Mutating a nanobody against an acyl carrier protein

The target is an acyl carrier protein from Actinomycetes.

Target sequence: MERFGIDELITLLRECAGEDESAALSGGDILDAEFEELGYDSLALFNTVNRIERDYRVRLPDHVVDEARTPRALIRAVSERLAEPA

Starting nanobody, numbered sequentially along its chain: QVQLVESGGGSVQAGGSLRLSCVASGDDFSDYAFGWFRQAPGKEREGVAALRYSSTRPYYADSVKGRFTVSLDNAKNTVYLQMNSLKPEDTALYYCAAINYAEPPSGSGLDDYYWGQGTQVTVSA

Folding the sequences together gives this model.
């Protein structure tokens, strides 16, 4: 069973948004920080979601970008899809 | 083979409008996301706007939100970027990009995207 957690998310955020924005990810308390507070707009999240779908072969609901406003919420949404049968 | 061909760039004064088009060909695009990126001289390429082929929900960078509108005509496989209230800082080479989100990645970051050749937008003060 594939797993998706904070380390995997940080890796994708760095790849999709570039190094200049990745400095905000070094703090410990990022799970509940909003992506906008970390410097990521909805387009950066959209690109990250597309990468997750490709890497983990899952489909996420279109509204995930708008509703998954924190790393914790996004990780939960992805993990729920990974637990579903193909 | 997937090809993306941009058009509609040009020069305009601040406050003006332009409409960019991107014609996609060479595949079934049902599982693709489409986006517009831009690159100003001496800067890194940045995302501007995006949507999925199968969805009407657009996504925008904060810097263009409320001024730009991305849309898709599925019948023509054409992605549009309507740019209003243009500012000098919008000056850049604008690229159409596409990614098949159902295919496994073959590289990292933006290397998995298909890219057009770009169309120049110049906004003078």
């Amino acid at each position: 069973m594939e797993r998706f957690g904070i380390d995997e998310l940080i890796t994708l955020l760095r790849e999709c948004a570039g190094e200049d924005e990745s400095a905000a990810l070094s703090g410990g308390d990022i799970l509940d920080a909003e992506f906008e507070e970390l410097g990521y707009d909805s387009l950066a999240l959209f690109n990250t979601v597309n990468r997750i779908e490709r890497d983990y072969r899952v489909r996420l609901p279109d509204h995930v970008v708008d509703e998954a406003r924190t790393p914790r919420a996004l990780i939960r949404a992805v993990s729920e899809r990974l637990a579903e049968p193909a | 083979q997937v090809q993306l061909v941009e058009s509609g760039g040009g020069s305009v004064q601040a406050g003006g409008s332009l409409r960019l088009s991107c014609v996609a060909s060479g595949d079934d695009f049902s599982d693709y996301a489409f986006g517009w990126f831009r690159q100003a001289p001496g800067k890194e390429r940045e995302g501007v706007a995006a949507l999925r082929y199968s969805s009407t929900r657009p996504y925008y960078a904060d810097s263009v939100k409320g001024r730009f509108t991305v849309s898709l005509d599925n019948a023509k496989n054409t992605v549009y970027l309507q740019m209003n209230s243009l500012k000098p800082e919008d000056t850049a080479l604008y690229y159409c990009a596409a990614i098949n989100y159902a295919e496994p990645p073959s590289g990292s970051g933006l290397d998995d995207y298909y890219w057009g050749q770009g169309t120049q937008v110049t906004v003078s003060a």

All structures and outcomes here are computed predictions, not measurements from an assay.

1. Problem: The template, meaning the best design so far, is initially the starting nanobody. After R52→E in CDR2, how well is it predicted to bind? Solution: Probably less well than before. Binder R52 packs on target F46, hydrogen-bonds to N50 and forms salt bridges with the target's E53 and D62. With glutamate, no reliable bound arrangement emerges, plausibly because a negative charge now faces two acidic residues. R52 stays.

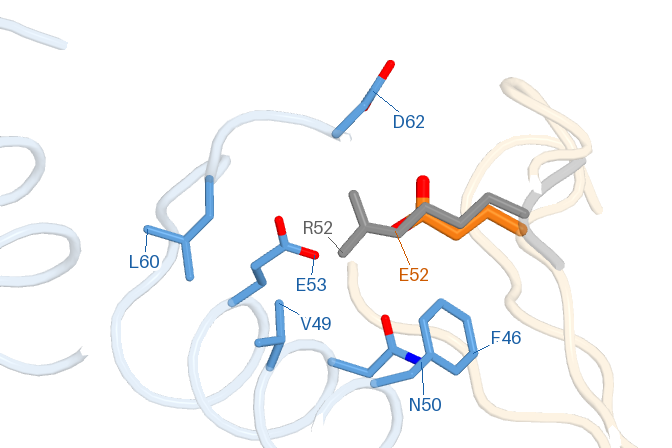
R52→E, with the old side chain in gray, the new one in orange and target residues, including F46, N50, E53 and D62, in blue. Only one of the repeated predictions is pictured each time, with dashes for its possible hydrogen bonds; the description keeps to bonds found in a majority of the models.

2. Problem: Up, down or flat: predicted binding after R52→D? Solution: Down. Aspartate also leaves the complex uncertain. It brings the same charge as glutamate on a shorter side chain, so it probably neither pairs with the target's acids nor replaces arginine's packing on target F46. The template is unchanged.

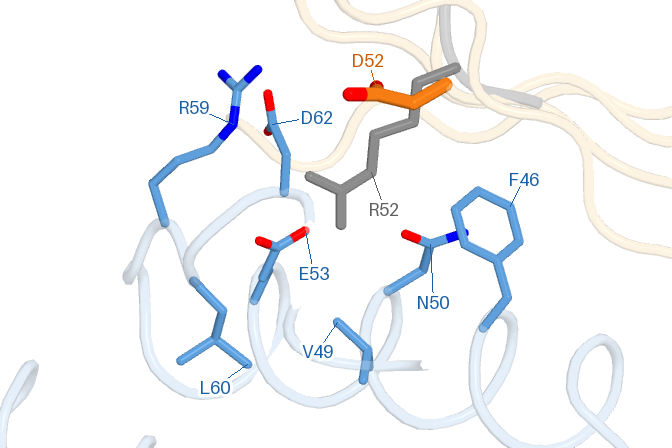
R52→D, shown with target F46, N50, E53, R59 and D62.

3. Problem: Is the CDR1 candidate A33→T predicted to outperform the template? Solution: No, it is on par. Alanine and threonine both rest against target F46. There seems to be room for a slightly larger side chain, but the added methyl and hydroxyl find no new partner. A33 is retained.

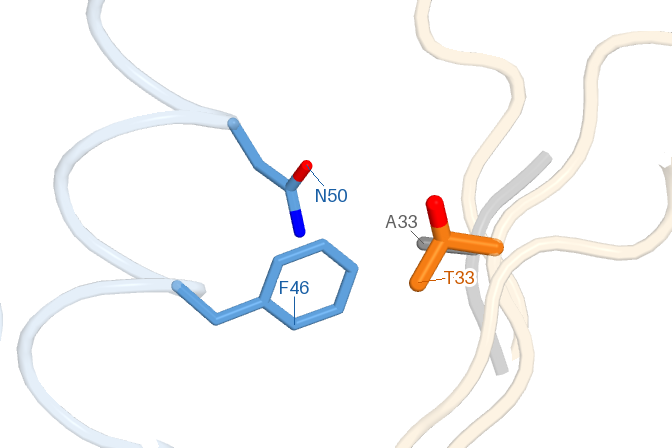
A33→T, shown with target F46 and N50.

4. Problem: How well is the nanobody expected to bind after R52→I? Solution: Probably less well than the template. Isoleucine could in principle pack on target F46, but it cannot supply arginine's hydrogen bond or salt bridges, and the docking becomes unreliable. Since a neutral residue also loses ground, repulsion is unlikely to be the whole story: the site appears to need a positive partner. R52 remains.

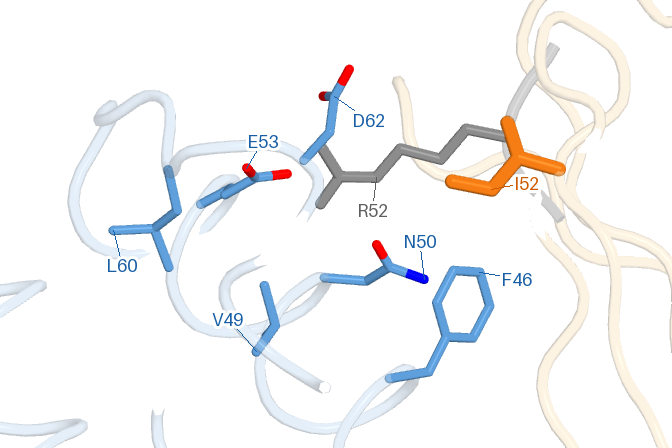
R52→I, shown with target F46, N50, E53 and D62.

5. Problem: Does Y113→F in CDR3 send predicted binding up, down or nowhere? Solution: Down. Binder Y113 only grazes target N47, yet removing its hydroxyl leaves no convincing model of the complex. So faint a contact does not explain the result. The template keeps Y113.

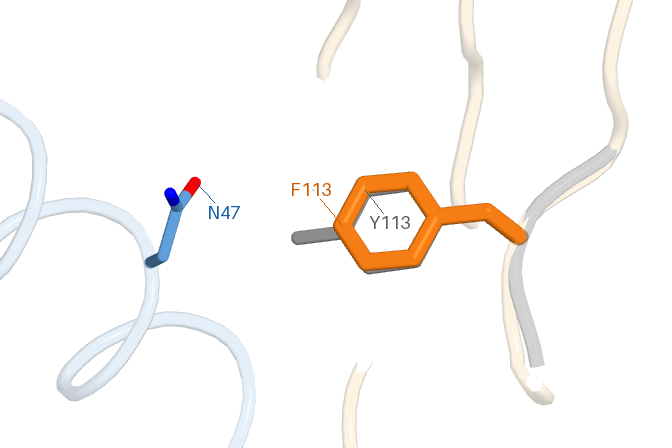
Y113→F near target N47, with the candidate laid onto the template's pose.

6. Problem: Does Y59→I in CDR2 beat the template in predicted binding? Solution: No, it underperforms. Binder Y59 lies against target S42, L43, F46 and V65, a largely hydrophobic helical surface. With isoleucine, the binder's placement is uncertain. A smaller, branched side chain probably cannot cover this patch as a flat ring does, so being hydrophobic seems insufficient. Y59 stays.

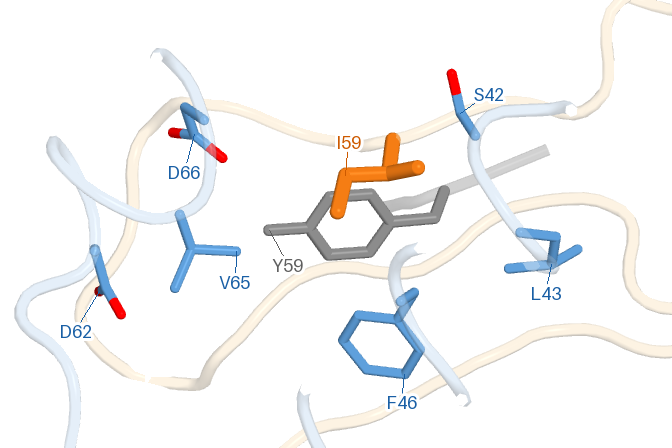
Y59→I, shown with target S42, L43, F46 and V65.

7. Problem: After R52→K, how well should the candidate bind? Solution: Probably about as well as before. Lysine preserves the packing on target F46 and the salt bridge with E53, while giving up the bonds to target N50 and D62. Alongside the other mutations here, this suggests that a long, positive side chain reaching E53 is what matters most. With no gain, the template keeps arginine.

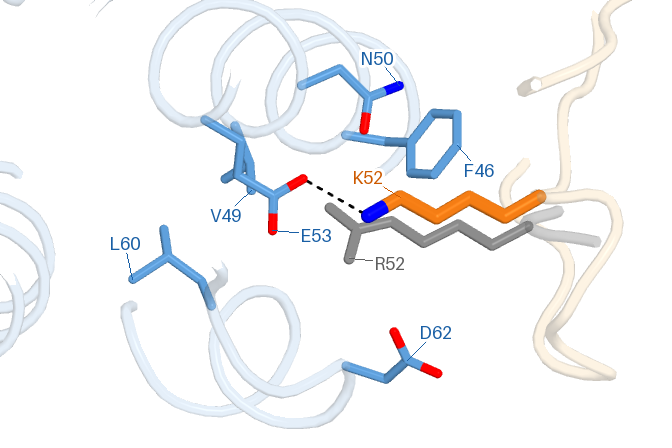
R52→K, shown with target F46, N50, E53 and D62.

8. Problem: Up, down or flat: computed binding after A50→W in CDR2? Solution: Down. The methyl of binder A50 sits against target F46, whereas tryptophan yields no dependable bound structure. Its double ring probably takes up space that F46 needs in order to settle against the nanobody. The mutation is dropped.

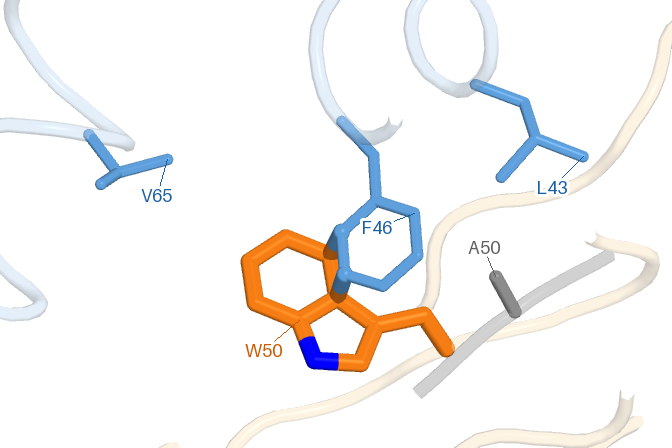
A50→W, shown with target L43, F46 and V65.

9. Problem: Is D112→W in CDR3 expected to outperform the template? Solution: No, the two are about level. Binder D112 packs against target R54 and forms a salt bridge with it. Tryptophan instead packs on target F46 and hydrogen-bonds to N47. The new contacts may offset the lost charge pair, which is apparently replaceable. D112 is retained.

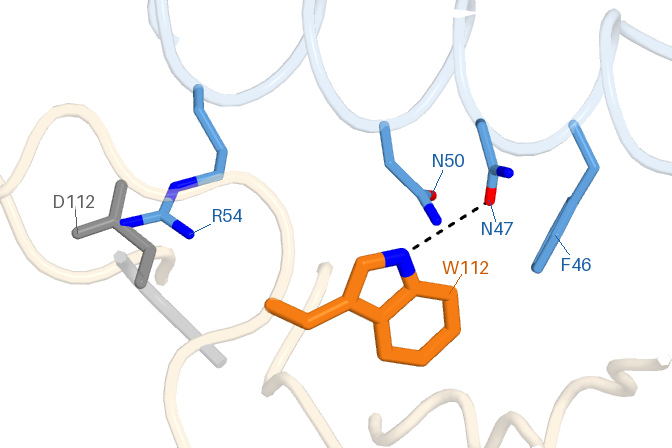
D112→W, shown with target F46, N47, N50 and R54, with the template laid onto the new pose.

10. Problem: How well is the nanobody predicted to bind after T56→G in CDR2? Solution: Probably better than before. Neither threonine nor glycine keeps a consistent contact with the target, so contacts do not account for the gain. Glycine permits backbone angles that threonine resists and might ease the loop carrying binder R52, R57 and Y59, but that is conjecture. G56 enters the template.

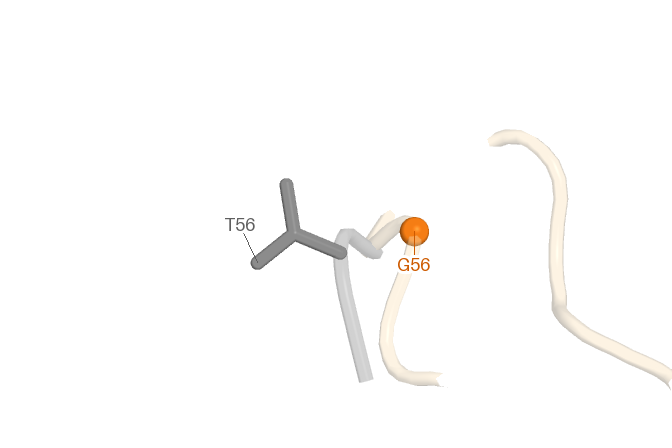
T56→G, with the template laid onto the new pose and no target residue close enough to be drawn.

11. Problem: Which way does predicted binding move after A102→V in CDR3? Solution: Up. Alanine has no lasting target contact, while the larger valine packs on target R59, whose side chain offers a hydrocarbon stretch beneath its charged tip. Nearby, binder P104 trades a backbone hydrogen bond to target R54 for packing on it, and binder P105 loses its packing on target D55. The gain may come from the new contact, the resettled loop or both. V102 joins G56 in the template.

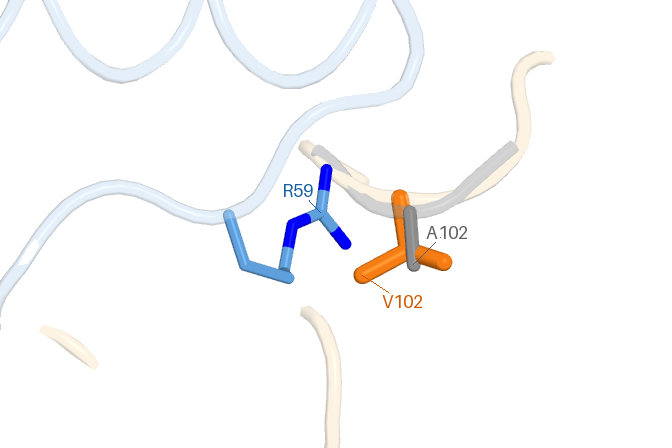
A102→V, shown with target R59.

12. Problem: Is Y59→R in CDR2 predicted to outperform the template? Solution: No, it underperforms by a wide margin. The tyrosine's packing on target S42, L43, F46 and V65 gives way to a complex that cannot be placed with confidence. Arginine, like isoleucine, lacks the aromatic ring, and it probably pays an extra price for bringing charge onto a mostly nonpolar patch. Binder Y59 stays.

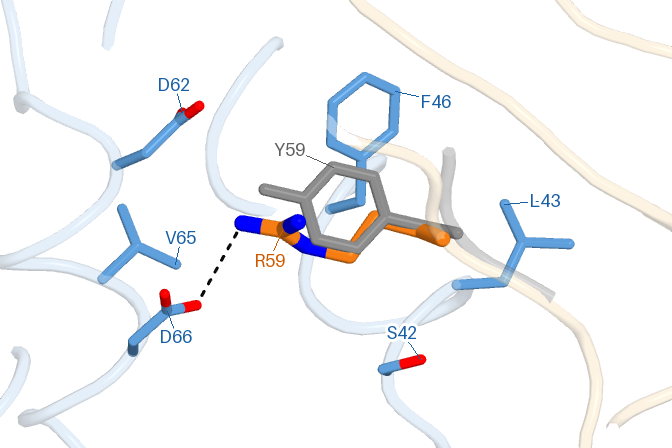
Y59→R, shown with target S42, L43, F46, D62, V65 and D66.

13. Problem: After I99→F in CDR3, how well is the candidate expected to bind? Solution: Probably better than the template. In the current template, I99 just brushes target R51 and R54. Phenylalanine packs against both and against target N50. Its broader ring likely fills the gap to this helix, and aromatic faces suit arginine side chains. F99 is carried forward with G56 and V102.

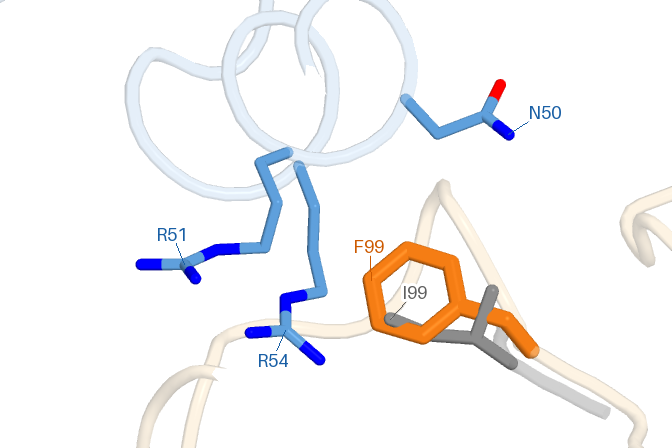
I99→F, shown with target N50, R51 and R54.

14. Problem: Up, down or flat: predicted binding after Y101→F in CDR3? Solution: Down. Binder Y101 packs on target N50, and its backbone hydrogen-bonds to the backbone of target R54 and to R59. Phenylalanine packs on N50 and R59 but loses both bonds. The deleted hydroxyl makes neither bond itself, so its effect is presumably indirect, perhaps through how the loop sits. Y101 is retained.

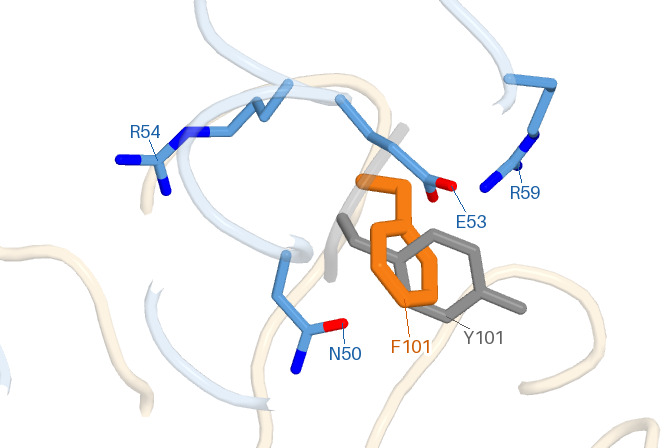
Y101→F, shown with target N50, E53, R54 and R59.

15. Problem: Does E103→K in CDR3 surpass the template in computed binding? Solution: No, it performs about the same. Glutamate only skims target R54, and lysine has no persistent target contact. Reversing the charge probably matters little because this side chain lies at the edge of the interface. The template keeps E103.

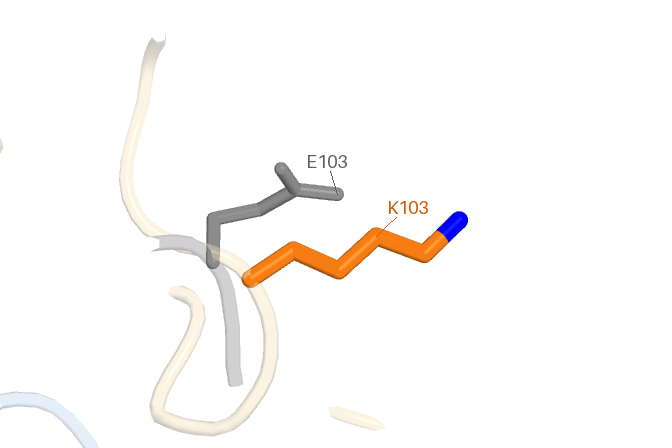
E103→K, with no target residue close enough to be drawn.

16. Problem: How well is the nanobody predicted to bind after D112→K in CDR3? Solution: Probably less well than before. The salt bridge and packing with target R54 disappear. Lysine instead hydrogen-bonds to the backbone of target E15 and packs on C16 and A17. Tryptophan gave up the same bridge without penalty, so the likelier causes are a positive charge that R54 repels and poorer substitute contacts. D112 stays.

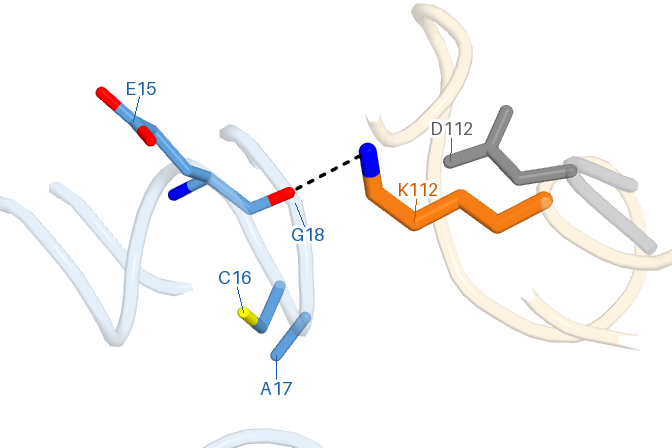
D112→K, shown with target E15, C16, A17 and G18, with the template laid onto the new pose.

The best design overall combines T56→G, I99→F and A102→V. It is predicted to bind far better than the starting nanobody, with a confidently modelled interface.

Final sequence: QVQLVESGGGSVQAGGSLRLSCVASGDDFSDYAFGWFRQAPGKEREGVAALRYSSGRPYYADSVKGRFTVSLDNAKNTVYLQMNSLKPEDTALYYCAAFNYVEPPSGSGLDDYYWGQGTQVTVSA

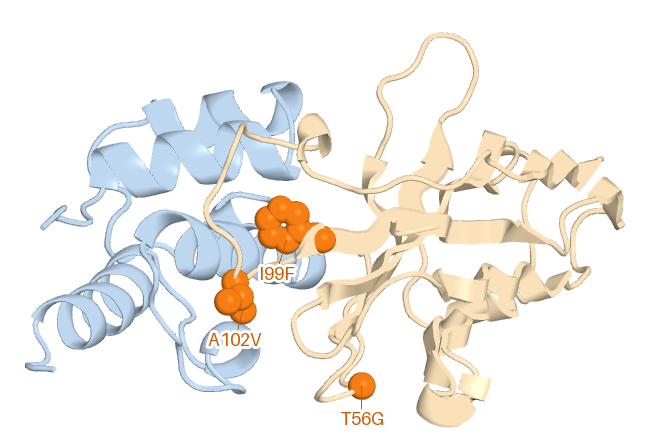
The whole final complex, with the target in pale blue, the binder in pale orange and the side chains that differ from the start as orange spheres.

The predictions favor a binder that closely surrounds target F46. That means a small residue at binder position 50, alanine or threonine at 33, and tyrosine at 59 to cover target S42, L43, F46 and V65. Position 52 needs a long, positive side chain, arginine or lysine, to pack on F46 and pair with target E53. Binder R57 adds a salt bridge to target D66, though it was never varied.

Against target N50, R51 and R54, the predictions favor phenylalanine at binder position 99, with tyrosine at 101 maintaining backbone hydrogen bonds to target R54 and R59. Aspartate at 112 pairs with R54, and tryptophan does about as well through other contacts. Glycine at 56 and valine at 102 are also favored, although neither is among the final model's main contacts, and 103 tolerates either charge.

The changes to avoid, by these predictions, are acidic residues or isoleucine at binder position 52, tryptophan's bulk at 50, isoleucine and especially arginine at 59, lysine at 112, and removal of the tyrosine hydroxyl at 101 or 113.